# Designing a minibinder for a Marinoscillum SCP domain-containing protein

The binder covers one face of a helix, and the loop that follows it, on an SCP domain-containing protein from an unclassified Marinoscillum. This surface has a nonpolar middle with polar and charged residues around it.

Target sequence: MKRSANLILLIITVLLSGSSCRDKSEDPKPSHEELQAAILIGINHHRVSLGLTALKENDILDRIATEHSANMADGDIPLSHEGFVQRFEQASKETGASAIGENVGSNYANAAELVKAWLASDENRENIESDYTHVGIGIADDADGNRFFTQLLARI

Starting binder, with three helices: MSALRAFFAAMDDEEFEEIRQTLRLMREQYVESGLGEIDNRQLRRLEAAYRAAREARRRRRRR

Predicted starting complex, target first:
């Protein structure tokens, strides 16, 4: 009943706070590099808060993770760990990694929500908290604009 | 606003301040590895966004 008036006020407030120089009703989506950076700091803040070492970003792991995200976004495979053994073999060959963990996700509005969801899952959180040294983050979009995320954690 | 500035802007003051230590520890790993590490563009991007967000918070507190 009073929600219509509150909705109008919320719309006006948003327009006043963010309206300069835009011709469209929506902001551009964040770049993949911006999301990678936000996920990286979110993961490392969690690790550091537990007394664990921070993970270094690795470009080879980024590429391998991006290929998996692209395969999920293209519909070639479901949101899953399918092909993990091959990604482990590739990461080991190209980086010398002796151990690999993997987290996947889709349908998150931003990096904070994705990281929160990963930390809320026992399996995904265990990967993030394990004895790794490096991380790769891969992001791909499907034709409808849905985003797919893969995180590879590695001991190098 | 960039996604990183938005990410930092959404934090409460305590969490935002704690991020400074995380960034320092991330940077120290490159120092410990010596001069051989490739430029870590994401760490540099994070450091710049954090500094900008810190300045913005400081300006909001000034009279």
């Amino acid at each position: 009943m009073k929600r219509s008036a509150n909705l109008i006020l919320l719309i006006i407030t948003v327009l006043l706070s963010g309206s300069s120089c835009r011709d469209k009703s929506e902001d551009p989506k964040p770049s993949h590099e911006e999301l990678q950076a936000a996920i990286l700091i979110g993961i490392n803040h969690h690790r550091v808060s537990l007394g664990l070492t921070a993970l270094k970003e690795n470009d080879i792991l980024d590429r391998i993770a991006t290929e998996h995200s692209a395969n999920m976004a293209d519909g070639d495979i479901p949101l899953s760990h399918e092909g993990f053994v091959q990604r482990f073999e590739q990461a080991s060959k190209e980086t010398g990694a002796s151990a690999i963990g993997e987290n996947v996700g889709s349908n998150y509005a931003n990096a904070a929500e994705l990281v929160k969801a990963w930390l809320a899952s026992d399996e995904n959180r265990e990967n993030i908290e394990s004895d790794y040294t490096h991380v790769g983050i891969g992001i791909a979009d499907d034709a409808d604009g849905n985003r797919f995320f893969t995180q590879l954690l590695a001991r190098i | 606003m960039s996604a990183l500035r938005a990410f930092f802007a959404a934090m409460d003051d305590e969490e935002f301040e704690e991020i400074r230590q995380t960034l320092r520890l991330m940077r120290e790993q490159y120092v410990e590895s010596g001069l051989g590490e490739i430029d870590n563009r994401q760490l540099r991007r994070l450091e710049a966004a954090y500094r900008a967000a810190r300045e913005a918070r400081r300006r909001r507190r000034r009279r």

All structures here are modelled, and every effect on binding is judged by computer from the modelled interface, with nothing measured. Each trial edits the parent, meaning the best design so far. Residues belong to the binder unless marked as the target's.

1. What do E15H and T22L, both in helix 2, do? Predicted binding is reduced, and the parent stays. Thr22 lies against target Ile41, Asn44 and His45 and hydrogen-bonds to the histidine. Leu22 also reaches target Val48 but has no hydroxyl for that bond, a possible cost. His15 meanwhile meets target Leu7, and Ala3 and Leu4 lose contacts, so neither edit can be singled out.

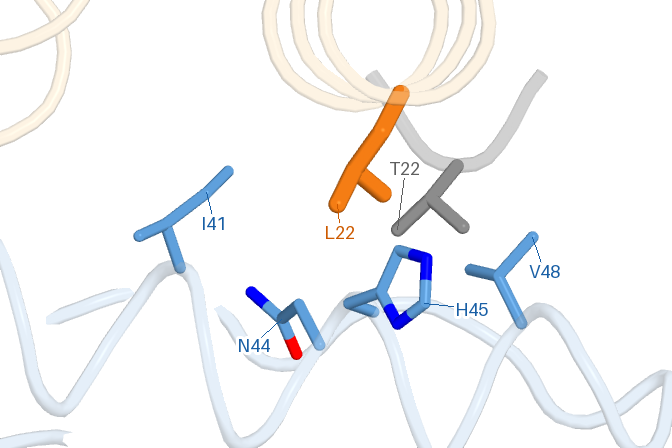
T22L is shown beside target Ile41, Asn44, His45 and Val48, with the old side chain gray, the new one orange and target residues blue. Only one of the repeated predictions is pictured each time, with dashes for its possible hydrogen bonds; some don't hold up in repeat predictions, and the text doesn't count them.

2. What follows from I38L in a loop and L46I in helix 3? They improve predicted binding, and both carry forward. Position 38 has no stable contact with the target before or after. Leu46 touches target Ala37 and Ile41, and Ile46 adds target Leu40. Its different branching may fit this nonpolar patch better, although the loop edit could contribute indirectly.

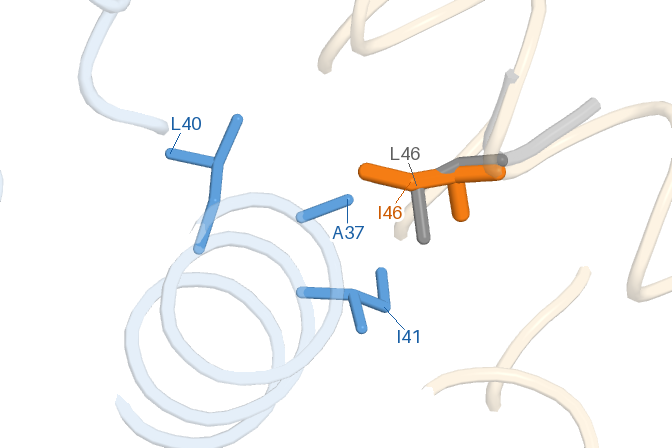
L46I is shown with target Ala37, Leu40 and Ile41.

3. How does the design fare with F7A in helix 1 and Q42N in helix 3? Predicted binding is reduced, so both are dropped. The Phe7 ring covers target Ala38, Ile41, Gly42 and Ala112, whereas the small alanine holds none of them. Asn42 trades a hydrogen bond to the backbone of target Glu33 for bonds to target Glu57. Lost nonpolar burial plausibly outweighs any polar gain.

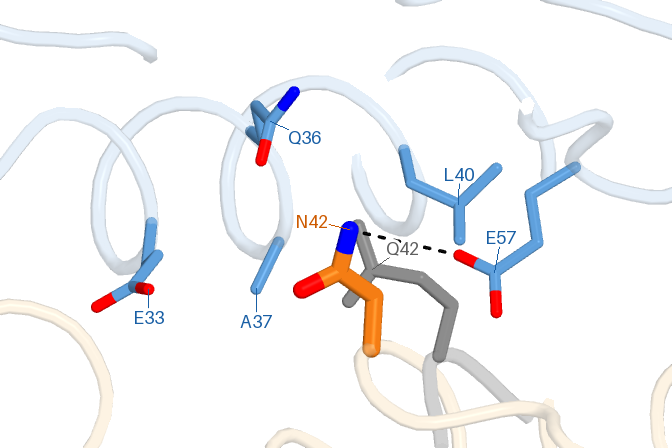
Q42N is shown near target Glu33, Ala37 and Glu57.

4. What about one edit in each helix, F8V, S33P and R45K? Predicted binding is greatly reduced, and the parent stands. In the parent, Phe8 rests on target Ile41, while Ser33 and Arg45 only graze the surface. The variant cannot be placed reliably, so its contacts offer no explanation. On general grounds, valine could leave a gap and proline could distort helix 2.

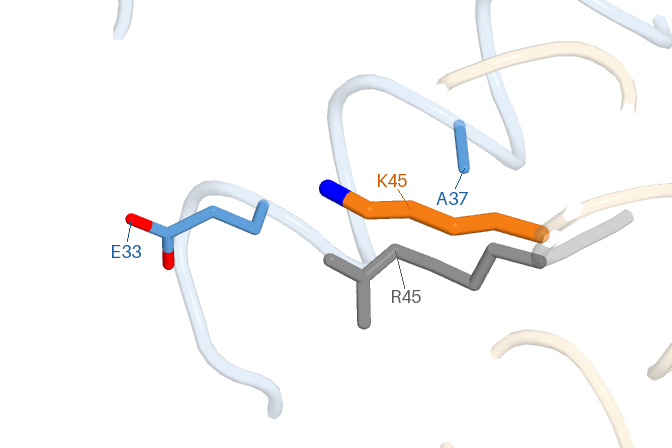
R45K is shown near target Glu33 and Ala37, with the variant laid onto the parent's pose.

5. What comes of A6E in helix 1 with E18S in helix 2? Predicted binding is essentially unchanged, and neither is kept. Two positions that had little or no contact now form hydrogen bonds, Glu6 to target Asn110 and Ser18 to target His45. However, Tyr30 loses its bond to the backbone of target Glu57, and Ile46 leaves target Leu40. The gains and losses may cancel.

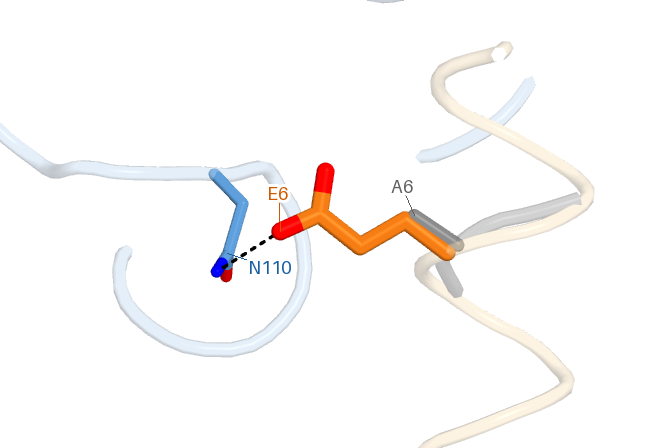
A6E is shown beside target Asn110.

6. How do T22I and Q29R in helix 2 affect the design? They sharply reduce predicted binding and are discarded. Isoleucine keeps threonine's branching and packing partners but loses the hydrogen bond to target His45, as leucine did. Arg29 still bonds to the backbone of target Ala54, yet gives up Gln29's packing against target Ala54 and Lys56. The missing hydroxyl and a positive charge near that lysine could both hurt.

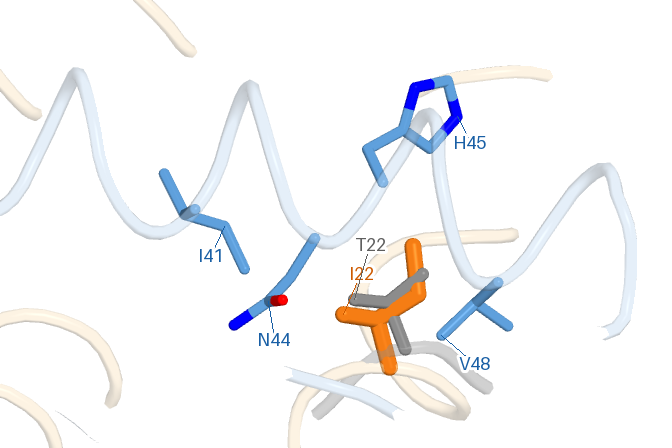
T22I is shown among target Ile41, Asn44, His45 and Val48.

7. What happens with L4I in helix 1 and R45K in helix 3? The pair reduces predicted binding and is set aside. Leu4 spans target Ala37 and Ala38, while Ile4 reaches only the first. Lys45, like the arginine before it, makes little contact. Thr22 and Tyr30 also lose contacts, suggesting that these conservative edits shift how the binder sits.

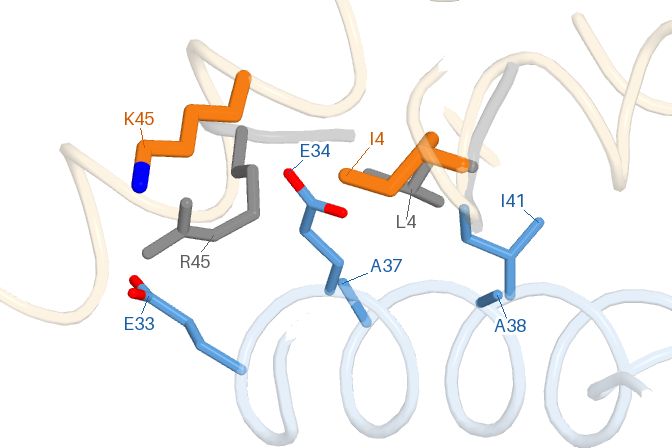
L4I and R45K are shown with target Glu33, Ala37 and Ala38.

8. What is the effect of E18T and M26N in helix 2? Predicted binding is much reduced, leaving the parent in place. Position 18 only brushes target His45 in either form. Met26 stretches over target Leu40 and Asn44, but Asn26 touches target Ile41 instead. A short polar amide is probably a poor substitute for a flexible nonpolar chain here.

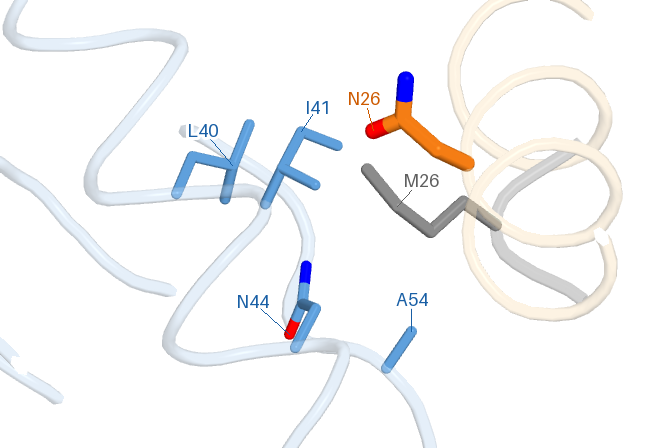
M26N is shown with target Leu40, Ile41, Asn44 and Ala54.

9. What if L4I comes with Q42R in helix 3 and R63Q at the C-terminus? Predicted binding stays about the same, and none is adopted. Arg42 forms salt bridges with target Glu57 and Asp62, which neutral glutamine cannot, and hydrogen-bonds to target Gln36. Position 63 stays off the interface. Ile4 again misses target Ala38, and Tyr30 and Ile46 lose contacts, perhaps offsetting the new charge pairs.

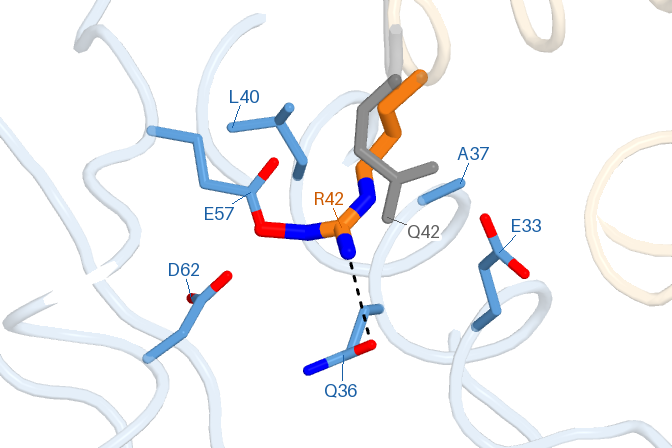
Q42R is shown with target Gln36, Glu57 and Asp62.

10. How does Q42R fare alongside A6E in helix 1 and Q29E in helix 2? Predicted binding is improved, and all three join the parent. Glu6 bonds to target Asn110. Glu29 exchanges glutamine's bond to the backbone of target Ala54 for a salt bridge with target Lys56. Arg42 pairs with target Asp62, bonds to target Gln36 and lies along target Leu40. Matching charges is a likely benefit, but no edit is isolated, and A6E and Q42R have each appeared without a net gain.

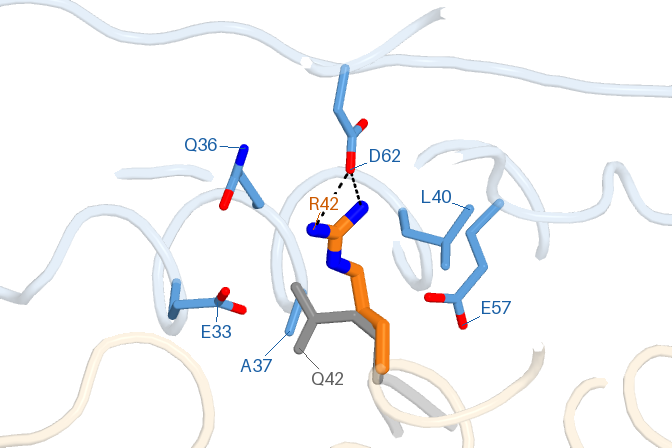
Q42R is shown among target Gln36, Leu40, Glu57 and Asp62.

11. What do E18P and E29F in helix 2 do together with I46A in helix 3? They greatly reduce predicted binding and are not retained. Phe29 touches target Ala54 but cannot form the salt bridge with target Lys56. Ala46 keeps target Ile41 while losing target Ala37 and Leu40. Pro18 changes little at the surface, though it may strain the helix. Any of these could contribute.

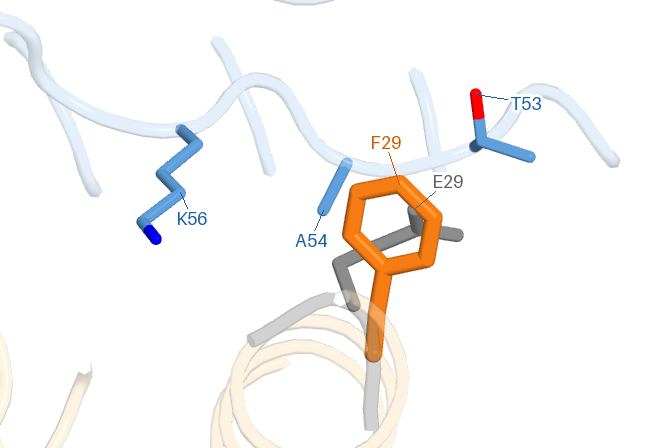
E29F is shown beside target Thr53, Ala54 and Lys56.

12. What results from S2G, E18S and R45L, one in each helix? Predicted binding is about level, so the parent remains. Gly2 bonds to target Glu34 through its backbone, replacing serine's bond, and Ser18 bonds to target His45. Leu45 gives up a salt bridge with target Glu34 and rests against target Glu33. That bridge may be worth little at the interface edge, where water competes.

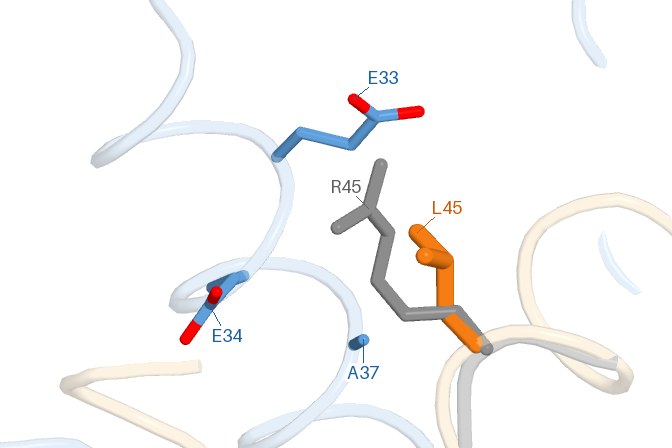
R45L is shown with target Glu33, Glu34 and Ala37.

13. How does the design respond to R42Q and A49F in helix 3? Predicted binding is strongly reduced, and both are rejected. Gln42 only skims the surface, without arginine's links to target Gln36, Glu57 and Asp62. Phe49 meets target Leu15, outside the usual site, where alanine had no regular partner. Earlier parents made good contact with Gln42, so the bulky ring may share responsibility by favoring a different pose.

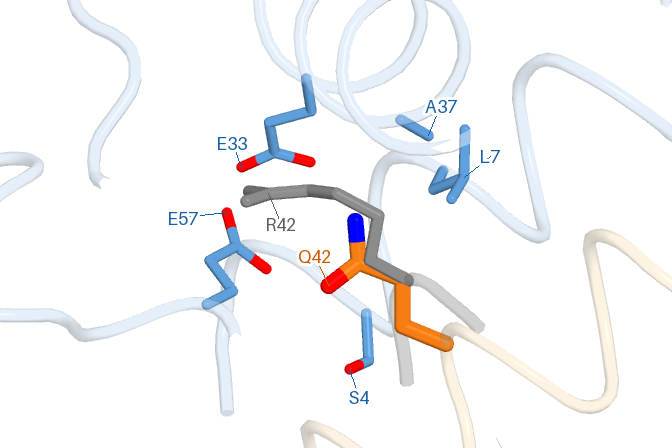
R42Q is shown near target Glu33, Ala37 and Glu57, with the parent laid onto the new pose.

14. What do S2G and R45L do without E18S? They leave predicted binding roughly unchanged and are not carried forward. Gly2 loses serine's hydrogen bond to target Glu34, and Leu45 replaces the salt bridge with packing against target Glu33 and Glu34. Comparison with trial 12 suggests that Ser18's extra bond adds little.

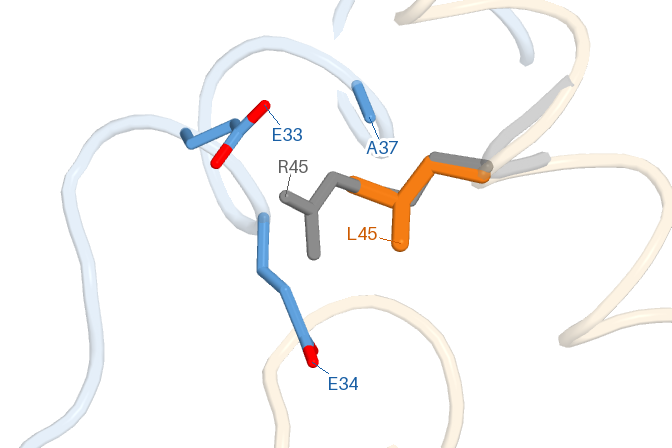
R45L is shown beside target Glu33, Glu34 and Ala37.

15. What about L4F and F7M, a turn apart in helix 1? Predicted binding is heavily reduced, and the parent is kept. Phe4 still covers target Ala37 and Ala38 but loses Leu4's contacts with target Glu34. Met7 keeps target Gly42 and Ala112 and adds target Ala111, yet leaves target Ala38 and Ile41. Phe8 also loses that isoleucine. Both replacements are nonpolar, so shape appears to matter as well as hydrophobicity.

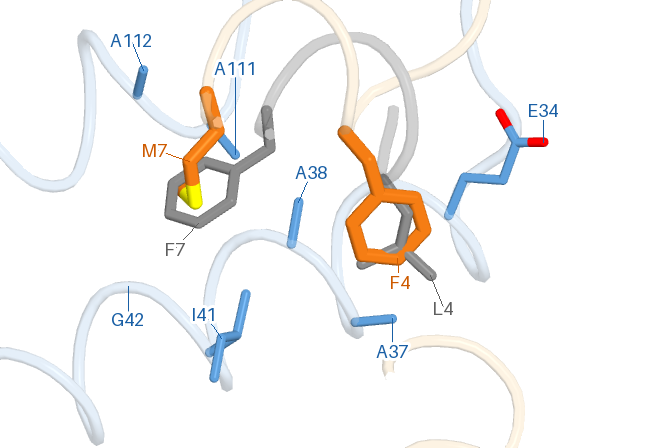
F7M and L4F are shown with target Glu34, Ala37, Ala38, Ile41 and Ala112.

16. What happens when A3Q in helix 1 accompanies T22I? Predicted binding is greatly reduced, and neither survives. In the parent, Ala3 nestles against target Pro30, Glu34 and Leu35, and Thr22 bonds to target His45. The variant's placement is too uncertain to read contacts from. Glutamine might crowd the alanine's site, and isoleucine lacks the hydroxyl, but both explanations are conjecture.

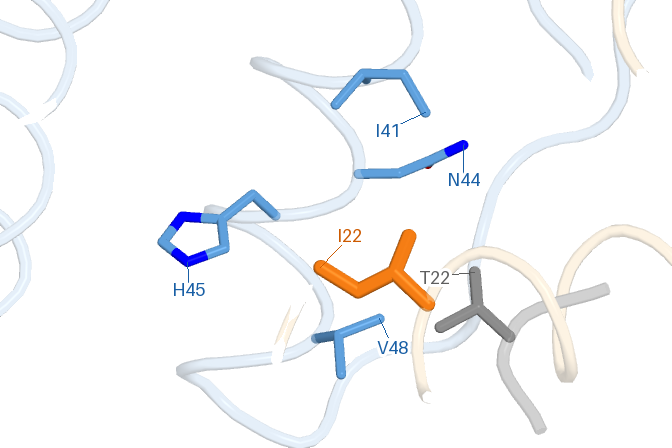
T22I is shown with target Ile41, Asn44, His45 and Val48.

17. What comes of pairing S2G with L35M, in the loop after helix 2? The pair improves predicted binding and becomes part of the parent. Gly2 loses the bond to target Glu34, and Met35 lies against target Lys56 just as leucine did, so direct contacts do not explain the gain. A small repositioning may help, since Glu29 now meets target Thr53 and the Arg41 backbone bonds to target Glu57.

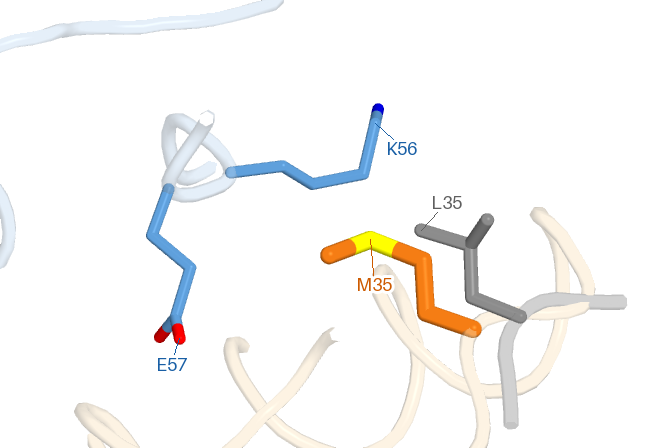
L35M is shown beside target Lys56 and Glu57.

18. What follows from R5Q in helix 1 with R42D and L43F in helix 3? Predicted binding is sharply reduced, and all are dropped. Asp42 loses arginine's bonds to target Gln36 and Asp62 and puts a negative charge near target Glu57, where repulsion is likely. Phe43 loses Leu43's backbone bond to that glutamate, and Tyr30 loses contacts with it too. Position 5 hardly touches the target either way.

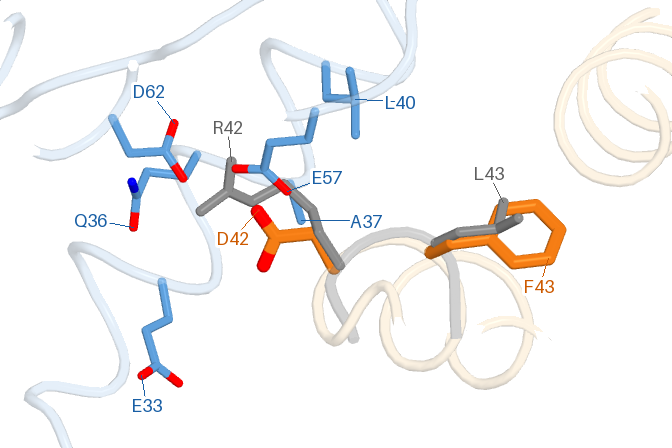
R42D and L43F are shown with target Gln36, Ala37, Glu57 and Asp62.

19. How does G2T in helix 1 fare with N40D and R45K in helix 3? Predicted binding is reduced, so the parent holds. Thr2 gains contact with target Glu34 while Leu4 loses it. Lys45 pairs only with target Glu33, whereas arginine also reached target Glu34. Asp40 loses asparagine's faint contact with target Glu57, possibly through repulsion. Since Leu45 was tolerated earlier, the lost salt bridge alone is a doubtful explanation.

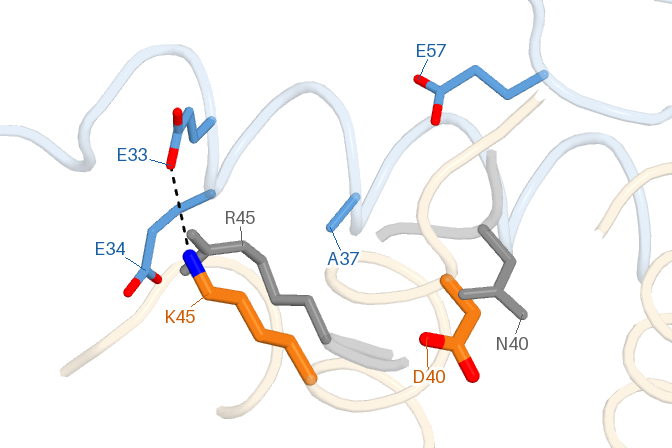
R45K and N40D are shown with target Glu33, Glu34 and Glu57.

The best design overall comes from trial 17 and carries S2G, A6E, Q29E, L35M, I38L, Q42R and L46I. Its predicted binding is greatly improved over the start, and its interface is modelled with confidence.

Final binder: MGALREFFAAMDDEEFEEIRQTLRLMREEYVESGMGELDNRRLRRIEAAYRAAREARRRRRRR

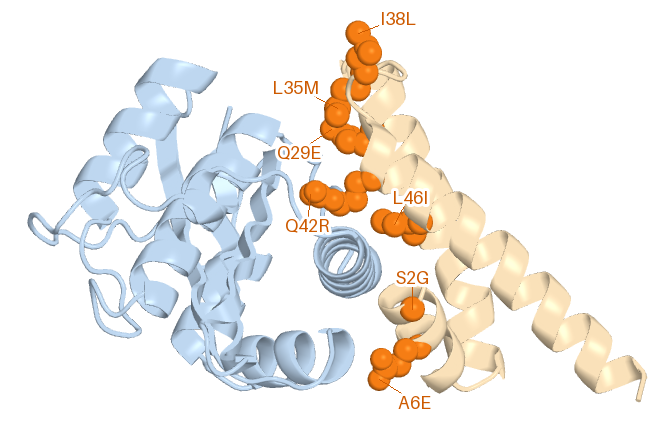
The final complex is shown with the target pale blue, the binder pale orange and side chains that differ from the start as orange spheres.

The predictions favor a binder that closely fits the nonpolar patch formed by target Ala37, Ala38, Leu40 and Ile41. Leu4, the aromatic Phe7, the flexible Met26 and the branched Ile46 supply that fit, supported by Ile19 and Leu23. Beside the patch, they favor a small Ala3 and a Thr22 that both packs and hydrogen-bonds to target His45. Around it, they favor complementary charges, with Glu29 facing target Lys56 and Arg42 reaching toward target Glu57 and Asp62, while Tyr30 and Met35 lie against the target's loop. Positions 2, 18 and 45 accept some substitutions, and extra hydrogen bonds at the edge do not reliably help.

Because the edits came in groups, the warnings are inferences too. The predictions argue against shrinking or reshaping the nonpolar anchors of the final design, removing the hydroxyl at position 22, placing an acid at 42 or a base at 29, and putting proline into helix 2.